Interviewer: The target is the aspartate carbamoyltransferase regulatory chain, UniProt Q9YBD5: MEGEGLLVRKIRSGVVIDHIPPGRAFTMLKALGLLPPRGYRWRIAVVINAESSKLGRKDILKIEGYKPRQRDLEVLGIIAPGATFNVIEDYKVVEKVKLKLPEESQGVLRCPNPTCITRKEREKAVSKMVLVSQDPPAYRCVYCGTTVMGDEIHDLISP

The starting nanobody is: EVQLVESGGGVVQPGGSLRLSCAASGFIFSEKAMSWVRQAPGKGPEWVSSIYSYSGRTLYADSVKGRFTISRDNSKNTLYLQMNSLRPEDTALYYCAKDFYSWEKHDWSSQGTLVTVSS

Backbone model:
Amino acid sequence: MEGEGLLVRKIRSGVVIDHIPPGRAFTMLKALGLLPPRGYRWRIAVVINAESSKLGRKDILKIEGYKPRQRDLEVLGIIAPGATFNVIEDYKVVEKVKLKLPEESQGVLRCPNPTCITRKEREKAVSKMVLVSQDPPAYRCVYCGTTVMGDEIHDLISP
Amino acid sequence: EVQLVESGGGVVQPGGSLRLSCAASGFIFSEKAMSWVRQAPGKGPEWVSSIYSYSGRTLYADSVKGRFTISRDNSKNTLYLQMNSLRPEDTALYYCAKDFYSWEKHDWSSQGTLVTVSS
Repeated sequence: MEGEGLLVRKIRSGVVIDHIPPGRAFTMLKALGLLPPRGYRWRIAVVINAESSKLGRKDILKIEGYKPRQRDLEVLGIIAPGATFNVIEDYKVVEKVKLKLPEESQGVLRCPNPTCITRKEREKAVSKMVLVSQDPPAYRCVYCGTTVMGDEIHDLISP
Repeated sequence: EVQLVESGGGVVQPGGSLRLSCAASGFIFSEKAMSWVRQAPGKGPEWVSSIYSYSGRTLYADSVKGRFTISRDNSKNTLYLQMNSLRPEDTALYYCAKDFYSWEKHDWSSQGTLVTVSS
């Protein structure tokens, strides 16, 4: 938790994401569609490269009035596993979740192989990527076996 | 606004070579996978090649594997396609696309570059 006497005021309601690995805050905003011009309707505070006892350095997001969908939590877990997701109501944390890599992703991570059956318009198979390694993170397509790891995974997120 | 501008097309004989370029703006190029797609006259779009953003790992359609090389220069926001051993069936309008997926929507933001392979 940041210190008192803040440059960024507490939010009445919305979301605070803490312990974001440094450099990933804007990636998260882009993936959720929250950056200007599309996302300028949201009041967003971004702290970049703050000191962190847990990580050495971190990013922090405060998003007023934001109510995340379940898909949003999955996307955030892919981008910043280990970050702390706080739901705020009446200036209080009412729910706290540690973000983690989903064991499987259906529809959020799309298989990057254009010849995969899930990429063919005539077929009704939806992409299903399963976690095959935590460190480094890696996912494999259940249909064609295509495997992606590390920061490559971020290329697979479909808005 | 995302802008993609293709260049380097032309008329070549079978067996010839061309190098296509795609100048990108309006997004952070280094953070996006990129693709080449082509559309032959009277046909739907056909994926040619893709390249990952961070790893630079590459993917090719079987029809071009071993003949075409995709590459990128993140310092110049430019995507390339080196096309060697060109064949008449490579004749098409070539487009670059952001990411692995957006070309599927047939939402071309660009004019493309025409490659004609004929004797």

Designer: All structures and binding outcomes here are computed, so experiments might show something different.

Interviewer: In the first round, binder Glu104 starts with salt bridges to target Arg110 and Arg119. Tell me if p.Glu104Val compromises binding.

Designer: Yes, predicted binding is severely compromised. The nanobody has no reliable placement, probably because uncharged valine cannot pair with the arginines. The starting design remains the parent, the best so far.

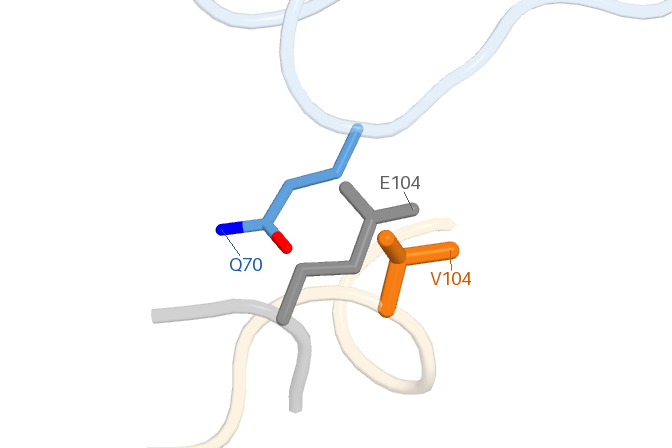
The p.Glu104Val site with target Gln70, showing the old side chain in gray, the new in orange and the target residue in blue. Only one of the repeated predictions is pictured each time, with dashes for its possible hydrogen bonds; the text counts only contacts that most of the models share.

Interviewer: Binder Lys32 grazes target Asp155, while binder Tyr52 rests against Val148 and Glu152. Does the nanobody bind better with p.Lys32Tyr and p.Tyr52Trp?

Designer: No, it is predicted to bind about the same, so the parent stays. Tyr32 meets target Lys30. Trp52 keeps the old contacts, adds target Pro112 and Asp155, and hydrogen-bonds to the Glu152 backbone. Binder Glu31 gains hydrogen bonds, but binder Tyr54 loses target Asp151. Gains and costs may cancel.

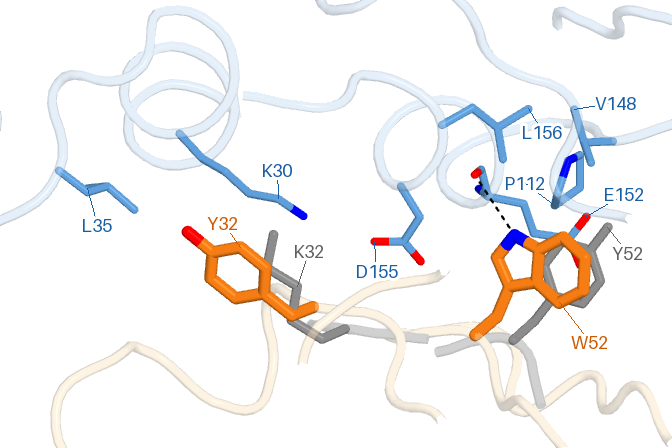
The p.Lys32Tyr and p.Tyr52Trp sites with target Lys30, Pro112, Val148, Glu152 and Asp155.

Interviewer: Back at the binder glutamate bridging target Arg110 and Arg119, does p.Glu104Asp make this a weaker binder?

Designer: Yes, far weaker in the prediction, so Glu104 stays. No convincing complex forms. Aspartate keeps the charge but is one carbon shorter, which suggests that reach matters as well.

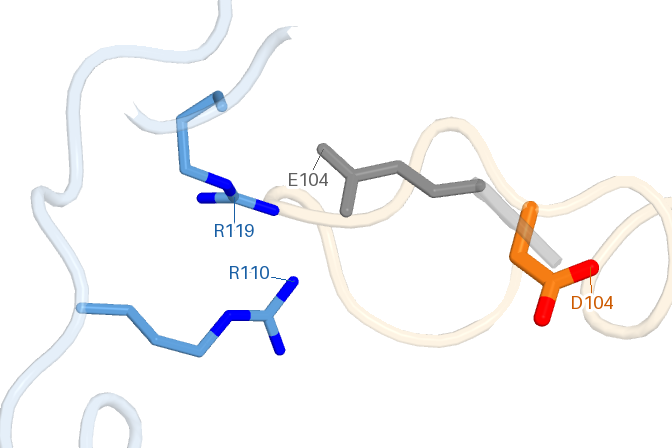
The p.Glu104Asp site with target Arg110 and Arg119.

Interviewer: Binder Ile28 just brushes target Lys30, and binder Tyr54 lies against Asp151. Tell me if p.Ile28Leu with p.Tyr54Lys compromises binding.

Designer: It doesn't; the pair strengthens predicted binding, and this becomes the parent. Leu28 and Lys54 keep those same contacts. A positive lysine beside acidic Asp151 is a plausible reason, though neither mutation can be credited alone.

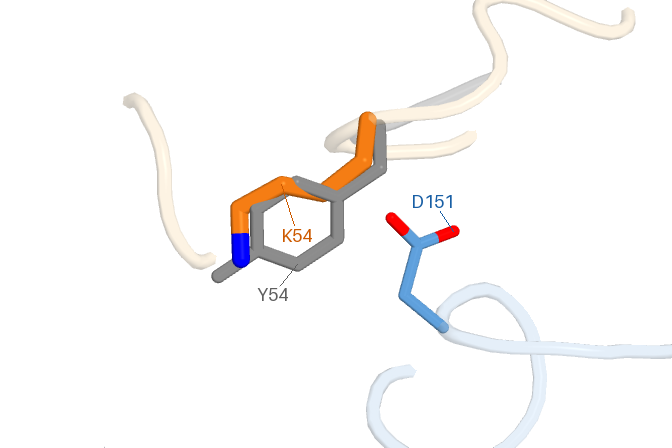
The p.Tyr54Lys site with target Asp151.

Interviewer: With binder Lys54 now against target Asp151, does the nanobody bind better with p.Lys54His?

Designer: No, modelled binding is about the same, and Lys54 stays. Histidine still meets Asp151, and its polar ring may serve similarly. Elsewhere, binder Trp47 picks up target Thr115, while binder Tyr101 loses its hydrogen bond to the target's Leu156 backbone.

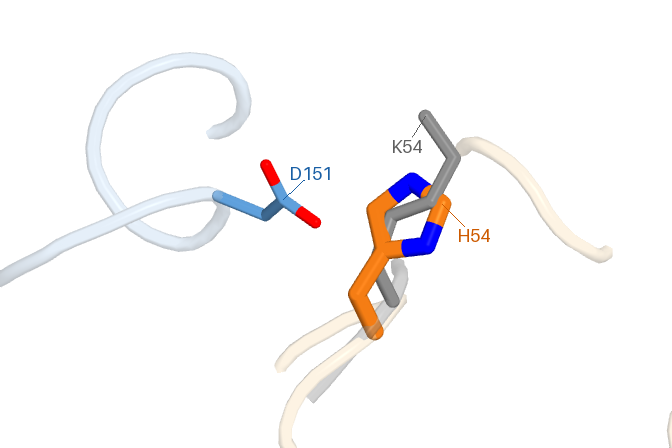
The p.Lys54His site with target Asp151.

Interviewer: The parent's Leu28 skims target Lys30, and its Lys54 contacts Asp151. Do p.Leu28Ile and p.Lys54Leu make it a weaker binder?

Designer: Yes, much weaker by prediction, and both are dropped. The binder finds no dependable position. Isoleucine was tolerated in the starting design, so suspicion falls on Leu54: unlike tyrosine, lysine or histidine, it offers Asp151 no polar group.

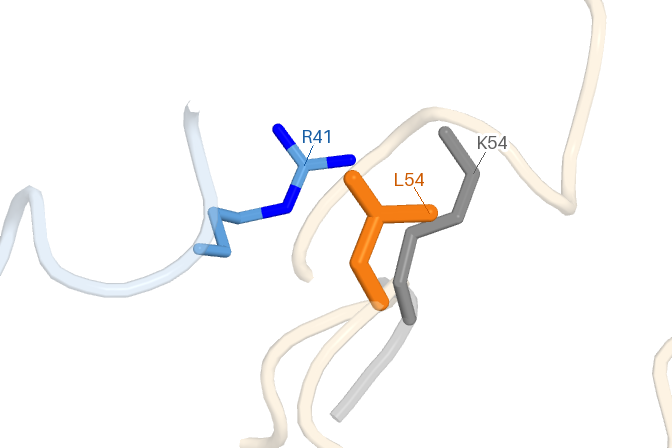
The p.Lys54Leu site with target Arg41.

Interviewer: Binder Ser55 nestles against target Glu152 and hydrogen-bonds to it, while binder Leu28 lightly touches Lys30. Tell me if p.Leu28Ile with p.Ser55Thr compromises binding.

Designer: Yes, computed binding suffers badly, and the parent stands. The complex has no clear arrangement. Threonine retains a hydroxyl, but its extra methyl may crowd the site, although this round doesn't separate the two mutations.

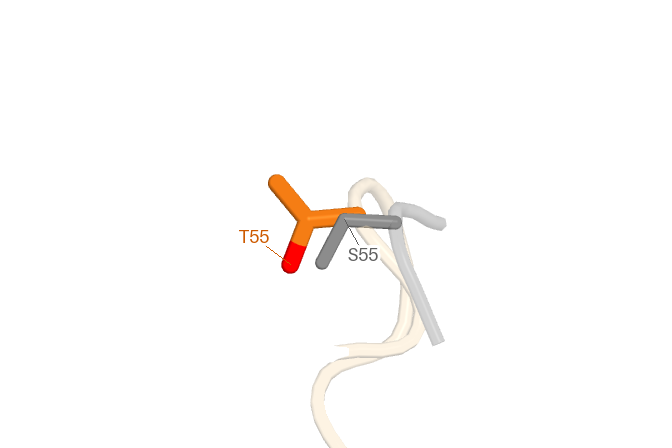
The p.Ser55Thr site on the binder.

Interviewer: Taking that serine alone, with its hydrogen bond to target Glu152, does the nanobody bind better with p.Ser55His?

Designer: No, it is predicted to bind far worse, so Ser55 stays. Again there is no trustworthy placement. Together with the threonine result, this suggests that the position needs a very small hydrogen-bond donor.

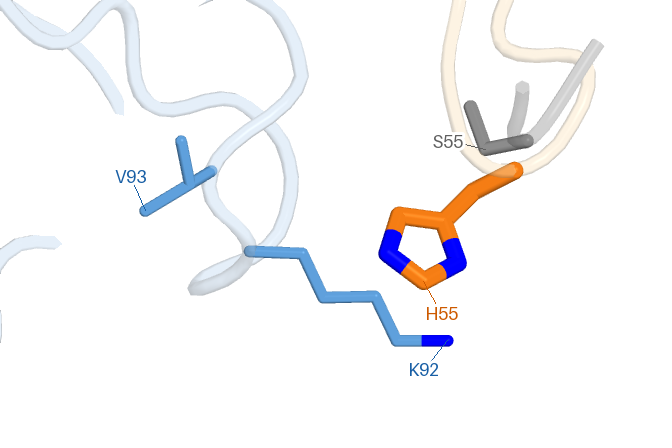
The p.Ser55His site with target Lys92 and Val93.

Interviewer: Binder Leu59 only just reaches target Pro112. Does p.Leu59Ile make this a weaker binder?

Designer: Yes, it is expected to be far weaker, and it is not kept. Ile59 makes no consistent target contact. Binder Glu31 gains contacts, but binder Tyr52 loses target Val148, and binder Arg57 and Tyr101 lose hydrogen bonds to the target backbone at Thr147 and Arg110. Branching nearer the backbone may shorten the side chain's reach and disturb its neighbours.

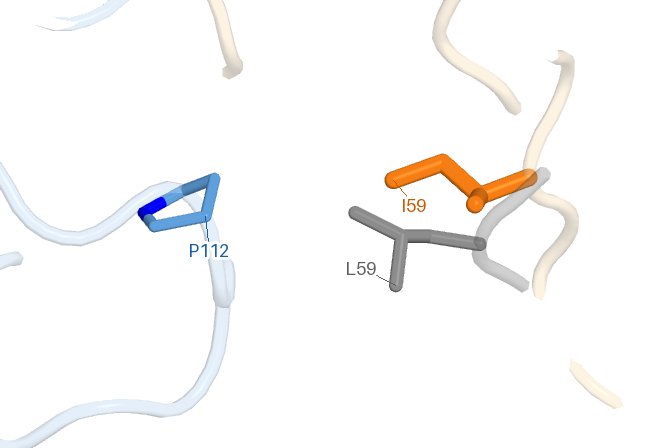
The p.Leu59Ile site with target Pro112.

Interviewer: Starting again from binder Leu59 and its glancing contact with target Pro112, tell me if p.Leu59Met compromises binding.

Designer: It doesn't; predicted binding strengthens, and Met59 joins the parent. Methionine settles against Pro112. Its longer, unbranched chain probably reaches a nonpolar ring that leucine and isoleucine cannot engage well.

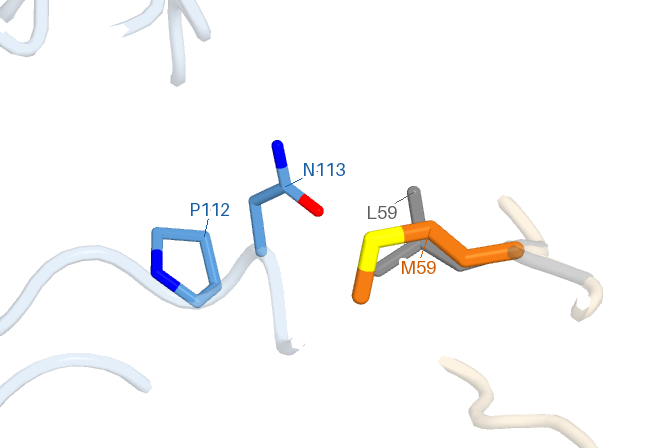
The p.Leu59Met site with target Pro112 and Asn113.

Interviewer: Binder Tyr52 now lies across target Val148, Glu152 and Asp155. Does the nanobody bind better with p.Tyr52Lys?

Designer: No, far worse in the prediction, so Tyr52 stays. No well-defined complex emerges. Lysine might seem suited to the nearby acids, but tyrosine and tryptophan both hold the interface, so a broad aromatic face probably matters more than charge.

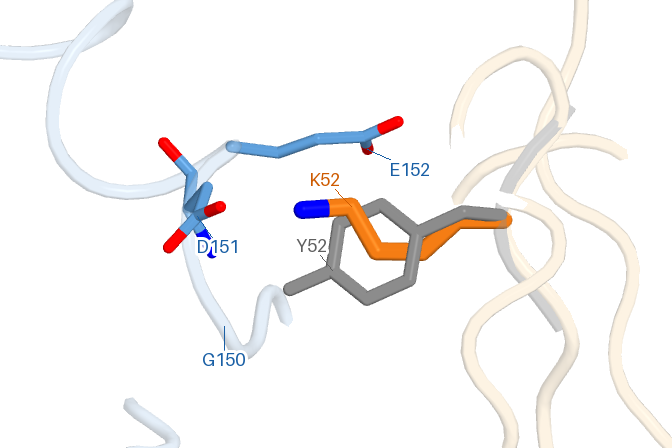
The p.Tyr52Lys site with target Gly150, Asp151 and Glu152.

Interviewer: Binder Lys32 sits near target Lys30 in this parent. Does p.Lys32Tyr alone make it a weaker binder?

Designer: No, a stronger one by prediction, and it becomes the parent. Tyr32 leans on Lys30, likely replacing repulsion between positive charges with a ring against the lysine's carbon chain. Binder Leu28 and Glu31 also gain contact with target Phe26 and Thr27, respectively. Trp52 may have masked this benefit earlier, though that parent was different.

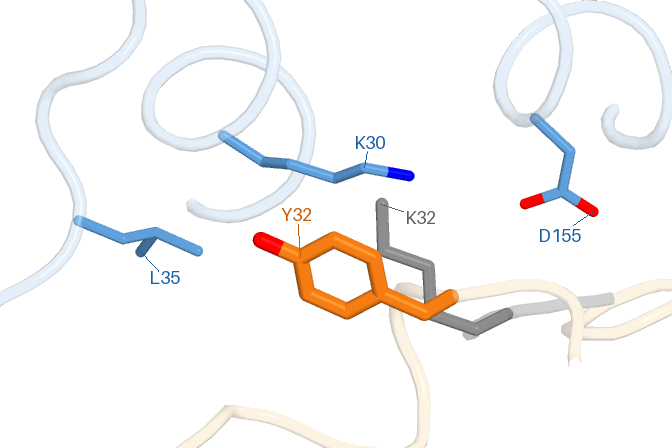
The p.Lys32Tyr site with target Lys30, Leu35 and Asp155.

Interviewer: Binder Lys54 still rests against target Asp151. Tell me if p.Lys54Arg compromises binding.

Designer: No, modelled binding is intact and about the same, so Lys54 stays. Arginine keeps the Asp151 contact, suggesting that either positive side chain will do. Binder Tyr101 gains target Ser158, while binder Phe100 loses Leu156.

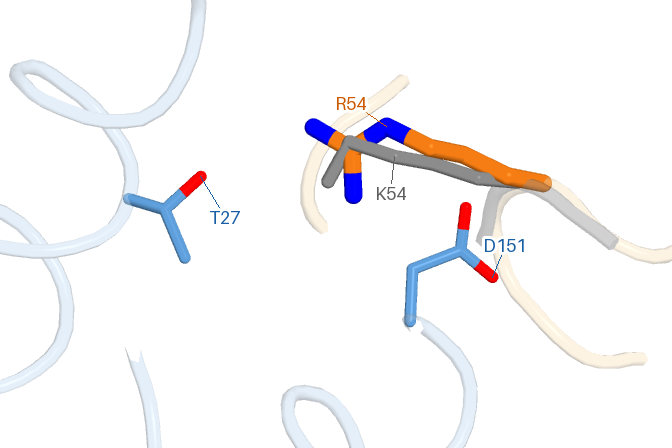
The p.Lys54Arg site with target Thr27 and Asp151.

Interviewer: Binder Tyr101 lies against target Arg110 and Arg119 and hydrogen-bonds to the Arg110 backbone. Does the nanobody bind better with p.Tyr101Trp?

Designer: Yes, slightly better in the prediction, and it is carried forward. Trp101 contacts target Arg110 and Leu156, giving up the hydrogen bond and the Arg119 contact. Its larger nonpolar surface may just outweigh those losses.

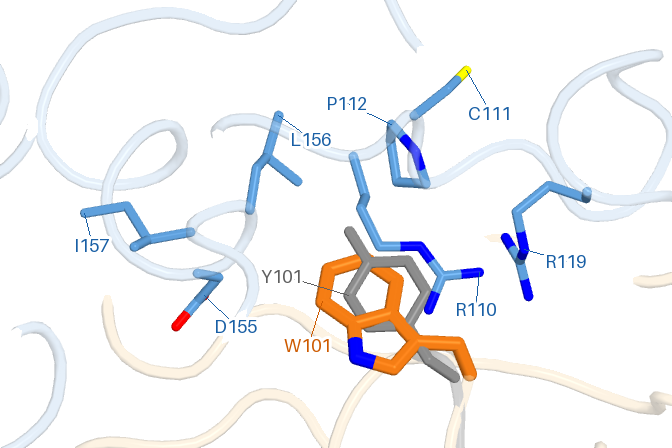
The p.Tyr101Trp site with target Arg110, Pro112, Arg119, Asp155 and Leu156.

Interviewer: Which variant ranks highest overall?

Designer: The one combining p.Ile28Leu, p.Lys32Tyr, p.Tyr54Lys, p.Leu59Met and p.Tyr101Trp. It is predicted to bind far better than the start, with a confidently modelled interface.

Its sequence is: EVQLVESGGGVVQPGGSLRLSCAASGFLFSEYAMSWVRQAPGKGPEWVSSIYSKSGRTMYADSVKGRFTISRDNSKNTLYLQMNSLRPEDTALYYCAKDFWSWEKHDWSSQGTLVTVSS

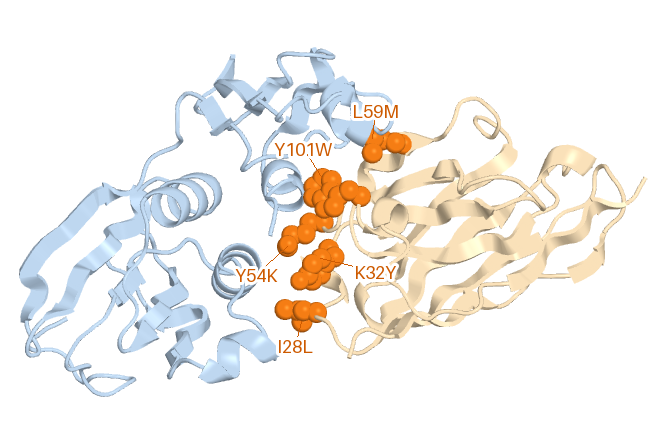
The whole final complex, with the target pale blue, the binder pale orange and side chains that differ from the start as orange spheres.

Interviewer: What does this target want from a binder?

Designer: The predictions favor matched charges with enough reach, above all binder Glu104 against target Arg110 and Arg119. Along the target's acidic helix, they favor a positive or polar residue at binder position 54 beside Asp151, small Ser55 at Glu152, and an aromatic ring at position 52. Binder Arg57 pairs with target Glu152 and binder Ser53 hydrogen-bonds to Asp155, though neither is varied here.

Around the target's loop, they favor flexible binder Met59 against Pro112 and an aromatic at binder position 101 against Arg110, with tryptophan slightly ahead. The binder's unchanged Phe100 and Trp47 cover target Pro112 and Pro114. On the target's other contacted stretch, binder Tyr32, Leu28 and Glu31 meet Lys30, Phe26 and Thr27.

On the binder, the predictions argue against shortening or neutralizing Glu104, enlarging Ser55, placing isoleucine at 59 or lysine at 32 or 52, and probably against a purely nonpolar side chain at 54.